Engineer: The site is awkward: a greasy helical face sits beside loops that offer histidines and exposed backbone polar groups. A binder must cover the grease without leaving those polar groups unpaired. The target is 2-amino-3-carboxymuconate-6-semialdehyde decarboxylase from Rhabditida, an enzyme of tryptophan breakdown.
Target: MFKSTSNYPKFDIHAHVLPKDIPDFEKQFGYGGFITLKTNDNYSDGSRDMIKNGQLFRTVQKNCFDTEARIKDMDNAKVNVQCISTVPVMFNYWAKPEDAEITSRFVNDDIYNQCQKYPDRLVPMGTLPLQNIELSIKVSWILINLL
The starting binder is a 94-residue minibinder.
Starting binder: NEKDLRKFFKKIHNKYKKFLKKAEEKGISQDSIDDVNEAVNAYFIIGGLLFKRGLLDDDDDDDLVALMKAIARAFLDDDDEALELFLSILDDDN

Here is the predicted structure of the unmutated complex.
């Protein structure tokens, strides 16, 4: 049974999330620059490391990639609804357009699936491979039909 | 129809490309550019949904530009240099 939050005063329209599991796009496409998440057992709080080109890019807290942790933080801050999108480092506008199409669709599917766990609390906002207009149109239609 | 949606997207995408070029010339921060990127993403998604449901008139360019401006203002502060630049490009007839 979901907790009633209709009296929470805040709506957050600009919040970022990461996928819990990110494919090894570097291996799939054959070039670097893509982000992965790596678990580090030394972190007691469930934090994970973002790895880029084999090196630590940033350590991220659990609420960045774990939907339950995000909802708990929203409850603590009395936030009713968040519109969630991917983090800018996952935009991949520097990548080949056809590869950025694949990563955009992966991220969009992941965000949709996270939001489906709490449809009254989370609203998905997709990303498009804006370096290429035709692929942006293609991805936008796929996303629009999902919603 | 899809041809009308394609014309709609191309117009704003051309303005977005002009913004990116001028933003680089002006040294606008990547954080502000990221906010414009998210606004353009939102425009394509929201505009596409409205168009698919018949809630957006595709023969009124002023309504289409007004939608993009409203979304941009939702993502950027009114005094942000990137917002001012993008709005000026959206108001340009070319």
């Amino acid at each position: 049974m979901f907790k009633s939050t209709s009296n929470y005063p805040k709506f957050d329209i600009h919040a970022h999330v990461l996928p819990k599991d990110i494919p090894d796009f570097e291996k799939q496409f054959g070039y670097g620059g893509f982000i992965t998440l790596k678990t580090n057992d030394n972190y007691s709080d469930g934090s994970r490391d973002m790895i880029k080109n084999g090196q630590l890019f940033r350590t991220v807290q659990k609420n960045c990639f774990d939907t339950e942790a995000r909802i708990k933080d929203m409850d603590n801050a009395k936030v009713n609804v968040q519109c969630i999108s991917t983090v800018p480092v996952m935009f991949n506008y520097w990548a080949k357009p056809e590869d950025a199409e694949i990563t955009s669709r992966f991220v969009n599917d992941d965000i949709y699936n996270q939001c489906q766990k709490y449809p009254d609390r989370l609203v998905p906002m997709g990303t498009l491979p804006l370096q290429n207009i035709e692929l942006s149109i293609k991805v936008s239609w796929i996303l629009i039909n999902l919603l | 129809n899809e041809k009308d949606l394609r014309k709609f997207f191309k117009k704003i995408h051309n303005k977005y490309k002009k913004f990116l070029k001028k933003a680089e010339e002006k040294g606008i921060s990547q954080d502000s550019i990221d906010d414009v990127n998210e606004a353009v993403n939102a425009y394509f998604i929201i505009g596409g949904l409205l168009f698919k449901r018949g809630l957006l008139d595709d023969d009124d360019d002023d309504d289409l530009v007004a939608l993009m401006k409203a979304i941009a203002r939702a993502f950027l502060d009114d005094d942000d240099e990137a917002l001012e630049l993008f709005l000026s490009i959206l108001d340009d007839d070319n």
How does it sit on the target?

Analyst: Through two helices, mainly. On the first, L5, R6, F9 and H13 face the target's helical residues I133, E134, I137 and W141. On the second, E38 bonds to the target's H14 and H16, N41 reaches the T127–L128 loop, and F44, I45 and L49 cover hydrophobic residues. F75, on the third helix, touches H14. All these structures and every verdict on binding come from computation; no experiment stands behind them.

Engineer: The first round makes two changes on the first helix, E2W and F9M. What happens?

Analyst: Predicted affinity is essentially unchanged, so the parent stays. E2 has only slight contact with the target's W141, while W2 lies against I137. F9 rests on I137; M9 keeps that and adds S136 and S140. Methionine is also hydrophobic, which may be why the site tolerates it.

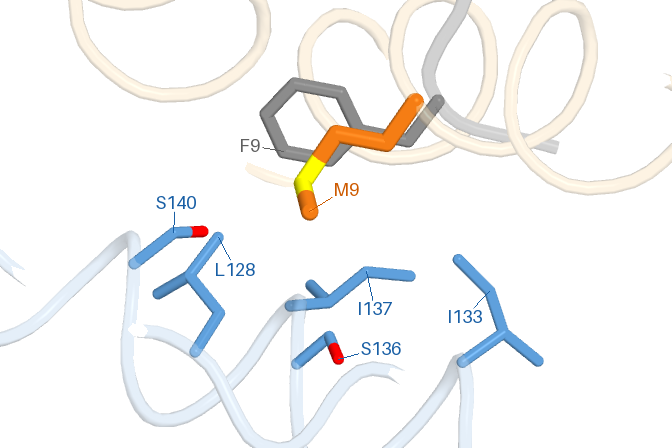
Binder change F9M, with the old side chain in gray, the new one in orange and target residues including I133, I137 and S140 in blue. Only one of the repeated predictions is pictured each time, with dashes for its possible hydrogen bonds; only those that persist from model to model count as bonds in the text.

Engineer: Next, L49F and K52R, near the end of the second helix?

Analyst: The model sees no real difference, and the parent is kept. L49 touches the target's I144 and L147, but F49 keeps only L147. K52 contacts W141 and bonds to N145; R52 holds N145 and adds a bond to the backbone of I144. Arginine keeps lysine's positive charge, so the swap is probably mild.

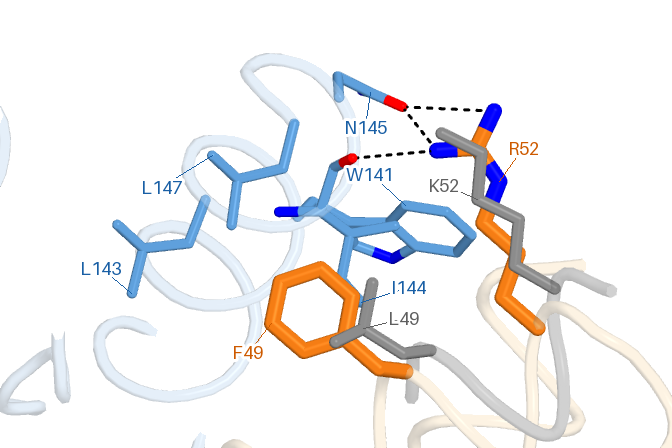
Binder changes L49F and K52R near target residues W141, I144, N145 and L147.

Engineer: Then H13S on the first helix with N41L on the second?

Analyst: This pair is computed to be highly unfavorable, and the parent stands. H13 bonds to the backbone of the target's L130 and touches I133. N41 bonds to T127 and to the backbone of L128. With both replaced, the model settles on no reliable arrangement, so new contacts can't be read. Leucine cannot make N41's side-chain bonds, a plausible part of the loss, but the two changes are not separated.

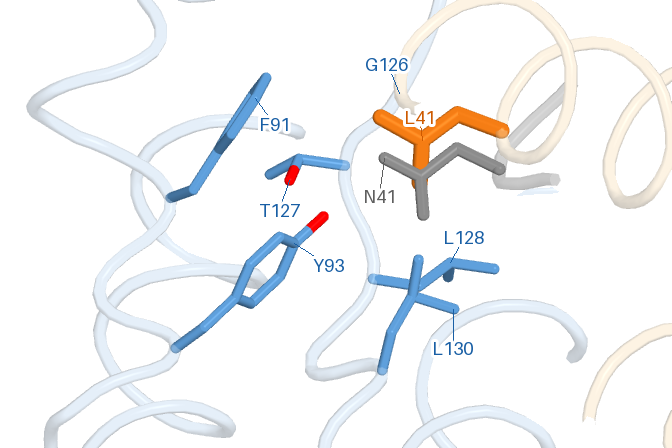
Binder change N41L beside target residues T127, L128 and L130.

Engineer: What about N41Y with I45L, both on the second helix?

Analyst: It is expected to be a weaker binder, so neither change is carried forward. Y41 still touches the target's T127 and L128 but loses both of N41's hydrogen bonds. I45 sits against G126 and L143; L45 swaps G126 for M125. The lost bonds may matter more than that modest shift.

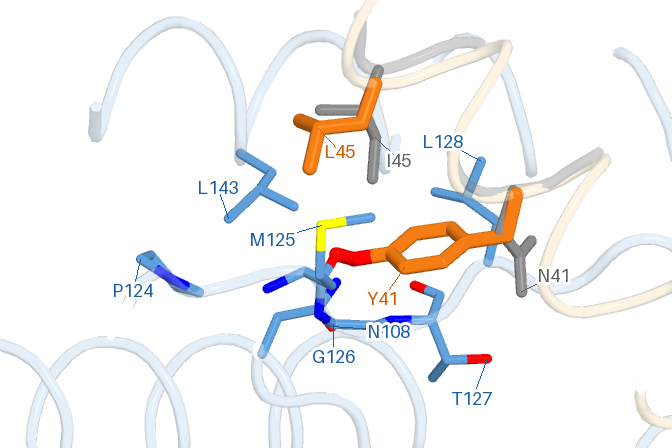
Binder changes N41Y and I45L near target residues M125, T127, L128 and L143.

Engineer: Now L5Y on the first helix, with Y43F on the second?

Analyst: The pair is expected to enhance affinity, and both changes enter the parent. L5 touches only the target's W141. Y5 covers I137, W141 and I144 and bonds to S140, so a larger aromatic ring with a hydroxyl seems to suit this mixed patch. Residue 43 has no steady target contact before or after, so the contacts offer no reason to credit Y43F, though its share is untested.

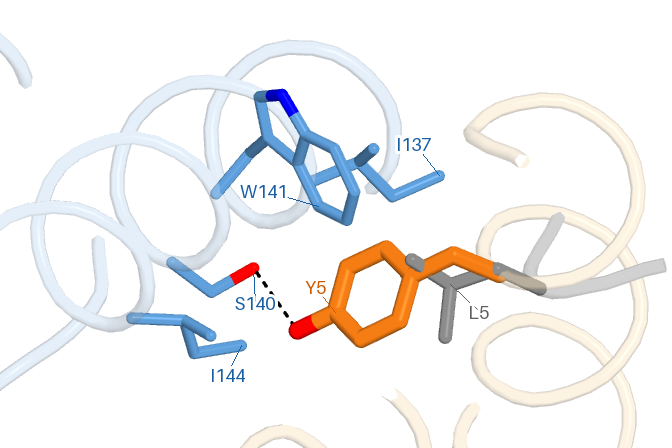
Binder change L5Y among target residues I137, S140, W141 and I144.

Engineer: On that parent, F44M and G48W, both on the second helix?

Analyst: Less likely to bind, by the model; the parent is retained. F44 rests on the target's L128 and L130; M44 keeps L128, loses L130 and gains I133 and S136. G48 has little contact, whereas W48 covers I137, W141 and I144 and bonds to S140. Yet Y5 loses W141 and that same S140 bond, so the bulky tryptophan perhaps replaces good contacts rather than adding to them.

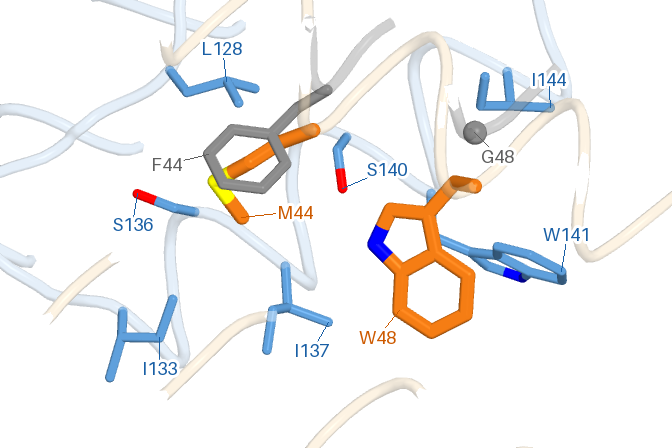
Binder changes F44M and G48W near target residues L128, I137, S140 and W141.

Engineer: D34N and N37K, at the start of the second helix?

Analyst: Predicted affinity is lower, and the parent does not move. D34 touches the target's P88 and F91, while N34 keeps only F91. N37 and K37 both rest on Y93, so the lysine adds a charge without adding a contact. N41 also loses its bond to T127. Which change costs more is unresolved.

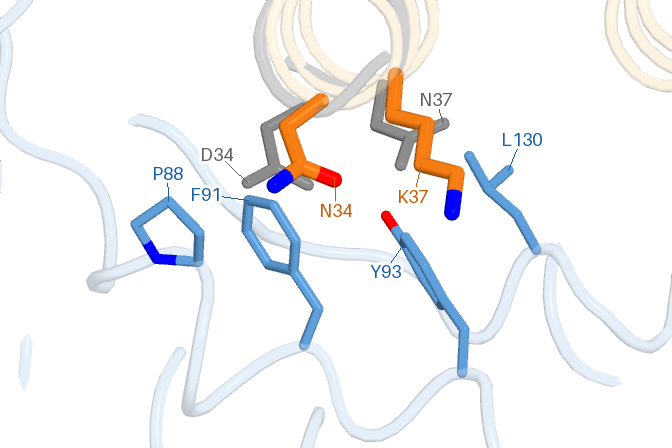
Binder changes D34N and N37K near target residues P88, F91 and Y93.

Engineer: F9N and H13M, both on the first helix?

Analyst: A large drop in predicted affinity, so both are dropped. F9 lies against the target's L128, I133, S136 and I137, and N9 has no steady contact at all. H13 bonds to the backbone of L130; M13 touches L130 and I133 but cannot make that bond. A small polar side chain is probably a poor match for the greasy patch under position 9.

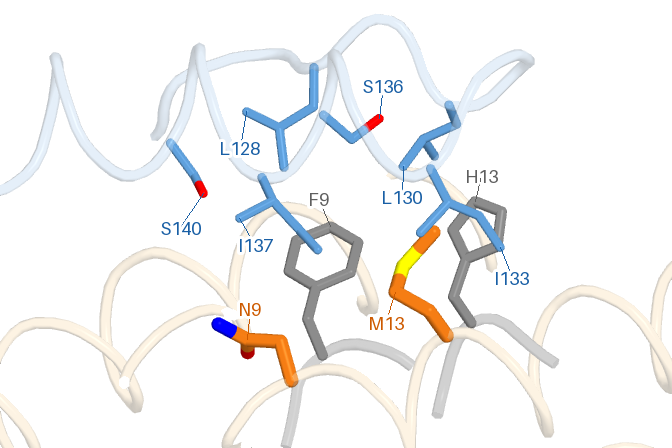
Binder changes F9N and H13M around target residues L130, I133, S136 and I137.

Engineer: V40W and I45R on the second helix?

Analyst: No meaningful change is predicted, and the parent remains. V40 sits against the target's L130, but W40 has only marginal contact there. I45 touches L143; R45 instead lies on M125 and bonds to the backbone of L143. The new bond may offset the lost packing, though the pair can't show that.

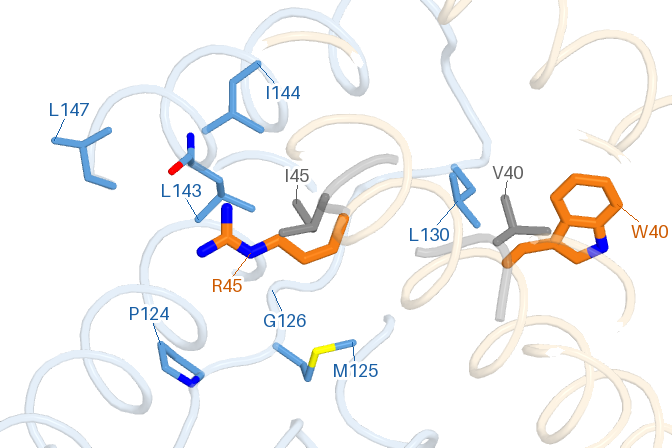
Binder changes V40W and I45R near target residues M125, L130 and L143.

Engineer: R6M on the first helix, with A74Y on the third?

Analyst: The combination is computed to be strongly unfavorable, leaving the parent as it is. R6 forms a salt bridge with the target's E134 and rests on I137; M6 keeps only I137. A74 has slight contact with I13, and Y74 packs there more fully. Losing the charge pairing is the likelier cost, but A74Y is not cleared.

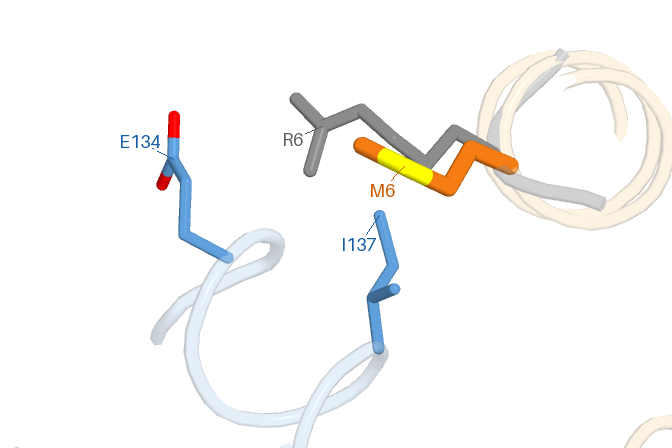
Binder change R6M beside target residues E134 and I137.

Engineer: V40D on the second helix and F75H on the third?

Analyst: They are expected to reduce affinity, and neither is kept. V40 covers the target's L130, which D40 scarcely reaches, and H13 loses its bond to the L130 backbone. F75 and H75 both touch H14. A charged aspartate is a plausible misfit beside leucine.

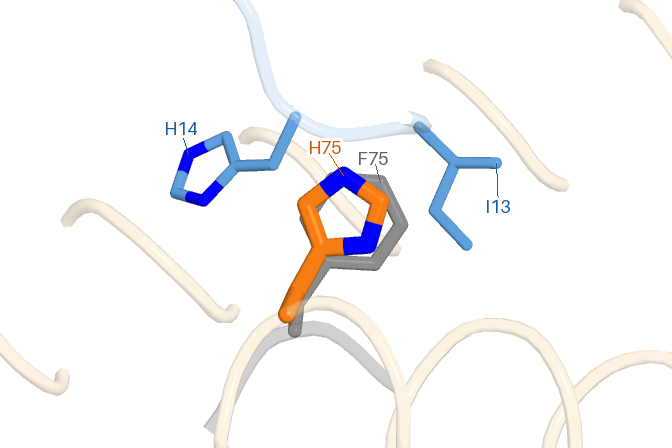
Binder change F75H beside target residues I13 and H14.

Engineer: Y16M on the first helix and I45E on the second?

Analyst: This version is expected to be a weaker binder; the parent holds. Y16 and M16 both rest on the target's L130. I45 touches L143, while E45 reaches M125, L143 and L147 and bonds to the backbone of G126. More contacts, then, but a worse verdict. Perhaps burying a negative charge among hydrophobic residues outweighs them.

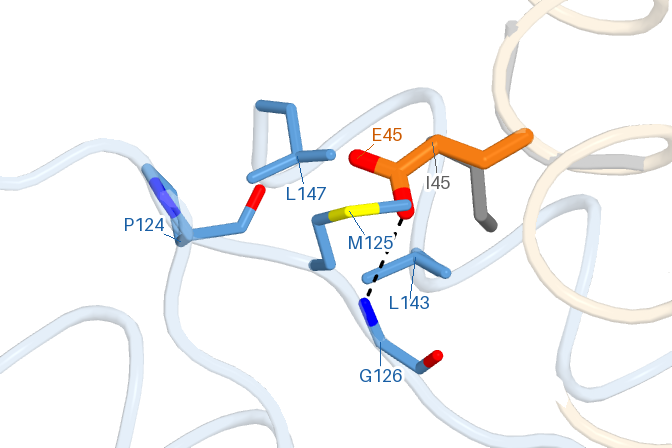
Binder change I45E near target residues M125, G126, L143 and L147.

Engineer: N37E and I45L, again on the second helix?

Analyst: Unfavorable, by the computation, so the parent is unchanged. N37 and E37 both lie against the target's Y93. I45 touches L143, and L45 adds M125 and G126. Nothing in these contacts explains the decline.

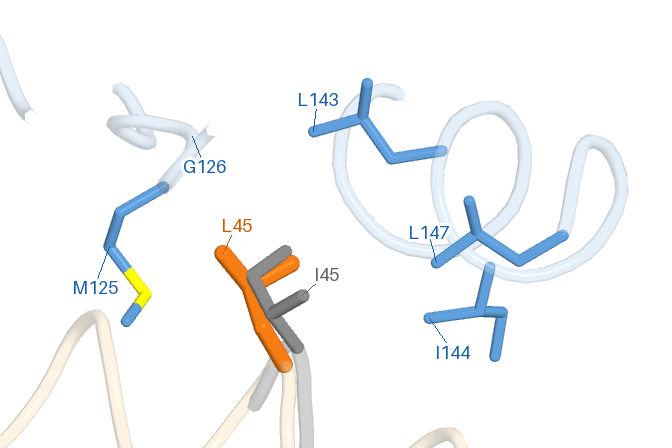
Binder change I45L near target residues M125, G126 and L143.

Engineer: N41Y returns, now with A74E on the third helix?

Analyst: Predicted affinity is far lower, and the parent survives. N41 bonds to the target's T127 and to the backbone of L128, while A74 has slight contact with I13. The changed version yields no dependable arrangement, so its contacts can't be compared. Losing asparagine's bonds may contribute, but A74E could matter as much.

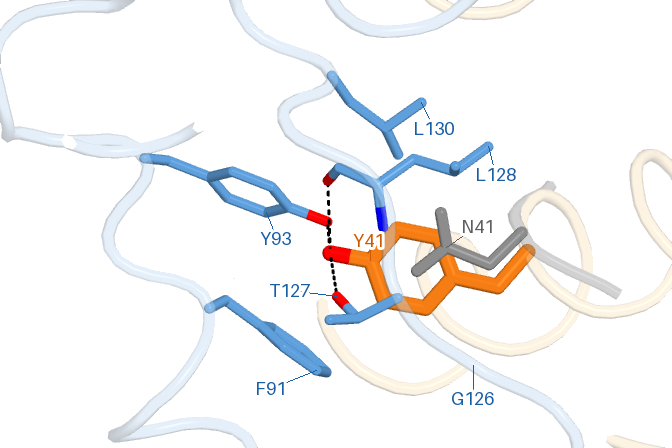
Binder change N41Y near target residues T127, L128 and L130.

Engineer: N37F on the second helix, with F75Y on the third?

Analyst: More likely to bind, by the model, and both changes join the parent. N37 touches only the target's Y93; F37 covers F91, Y93 and L130. Q30 and D34 also gain bonds to Y93. F75 and Y75 both touch H14. An uncharged aromatic probably suits this aromatic and greasy pocket, though F75Y may contribute.

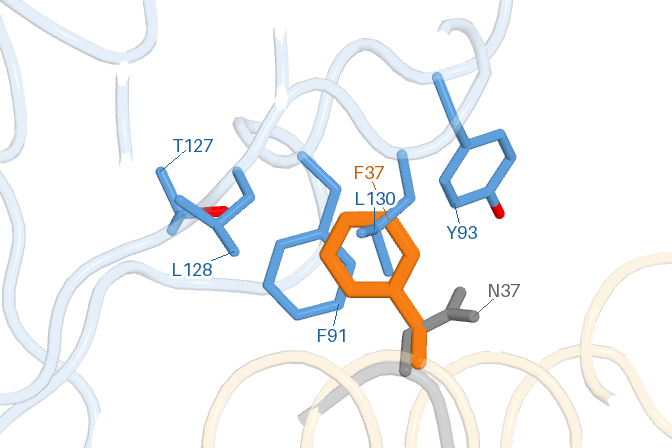
Binder change N37F among target residues F91, Y93 and L130.

Engineer: On the updated parent, E38S and A42R, both on the second helix?

Analyst: The outcome is a lower predicted affinity, so the parent stays put. E38 bonds to the target's H14, H16 and S85; S38 loses all three and only grazes F91. A42 touches M125, and R42 keeps that while bonding to the backbone of I13. Serine is probably too short to replace glutamate's polar network.

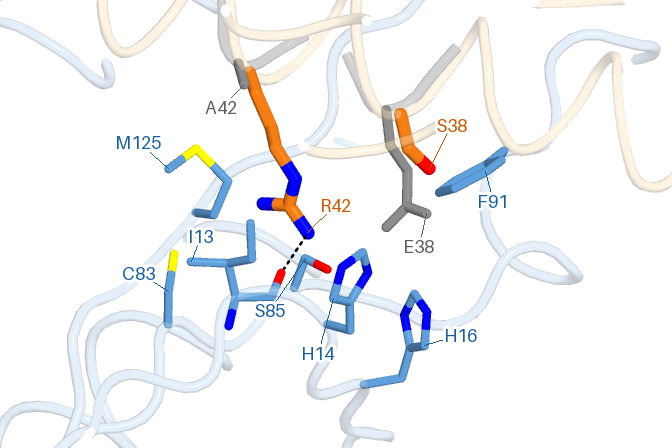
Binder changes E38S and A42R near target residues I13, H14, H16, S85 and M125.

Engineer: H13Y on the first helix and F44V on the second?

Analyst: Affinity is predicted to be higher, and the pair becomes part of the parent. Y13 keeps H13's bond to the backbone of the target's L130 and its contact with I133, and adds packing on L130. V44 keeps L128 but gives up F44's contact with L130. Tyrosine's mix of ring and hydroxyl may explain the gain; F44V's own effect is unknown.

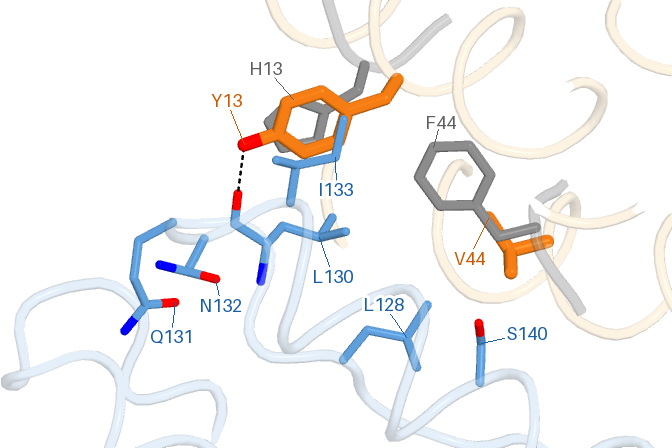
Binder changes H13Y and F44V near target residues L128, L130 and I133.

Engineer: And N41T on the second helix, with A74I on the third?

Analyst: The prediction is level with the parent, which therefore stays. T41 still touches the target's T127 and L128 but loses both of N41's bonds. I74 rests on I13, where A74 has only slight contact. That added hydrophobic contact may compensate, but the pair doesn't isolate it.

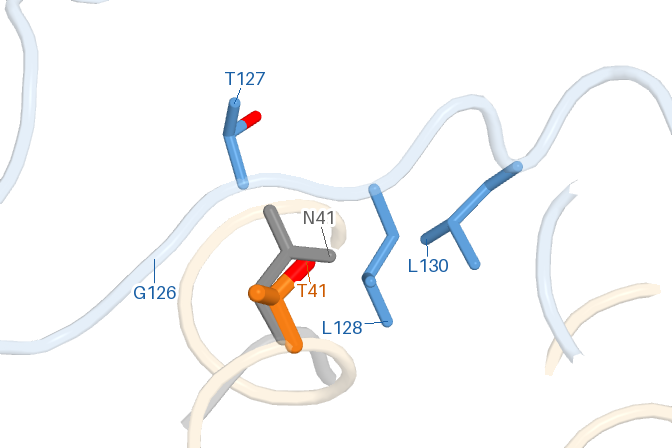
Binder change N41T near target residues T127, L128 and L130.

Engineer: That was the last round. Which design leads?

Analyst: The parent from the H13Y and F44V round. It carries L5Y, H13Y, N37F, Y43F, F44V and F75Y, and is computed to be a far stronger binder than the start.
Final binder: NEKDYRKFFKKIYNKYKKFLKKAEEKGISQDSIDDVFEAVNAFVIIGGLLFKRGLLDDDDDDDLVALMKAIARAYLDDDDEALELFLSILDDDN

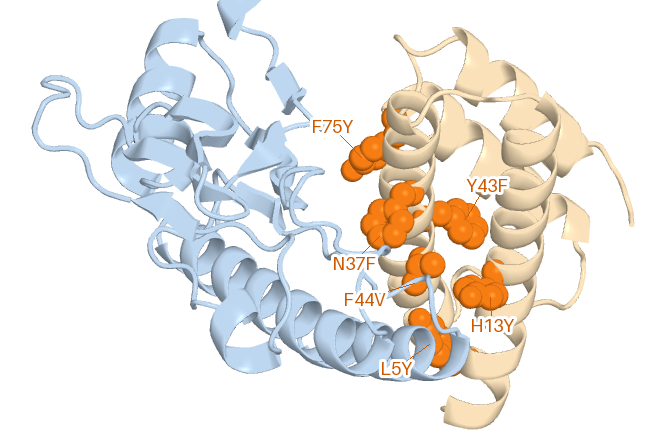
The whole final complex, with the target in pale blue, the binder in pale orange and the side chains that differ from the start as orange spheres.

Engineer: So what does this target want from a binder?

Analyst: The predictions favor side chains that cover grease while satisfying nearby polar groups. On the first helix, tyrosine at 5 and 13 fits that description, each bonding to the target as well as packing on it. Position 9 wants a hydrophobic side chain: methionine is tolerated, but asparagine appears in a heavy loss. Arginine at 6 is worth keeping for its salt bridge with the target's E134.

On the second helix, phenylalanine at 37 is favored over lysine or glutamate beside F91 and Y93. Glutamate at 38 should stay for the target's histidines and S85. Asparagine at 41 is the safest choice: leucine and tyrosine appear only in losing pairs, while threonine merely breaks even. Position 40 is better without a negative charge, and no replacement at 45 helps. Valine at 44 belongs to a winning pair and methionine to a losing one.

What to avoid is a charge set against grease, a bulky group that displaces good contacts, as G48W may do, and the loss of a paired polar group. Since every round changes two residues, these are leanings, not isolated effects, and a longer contact list alone does not guarantee a better prediction.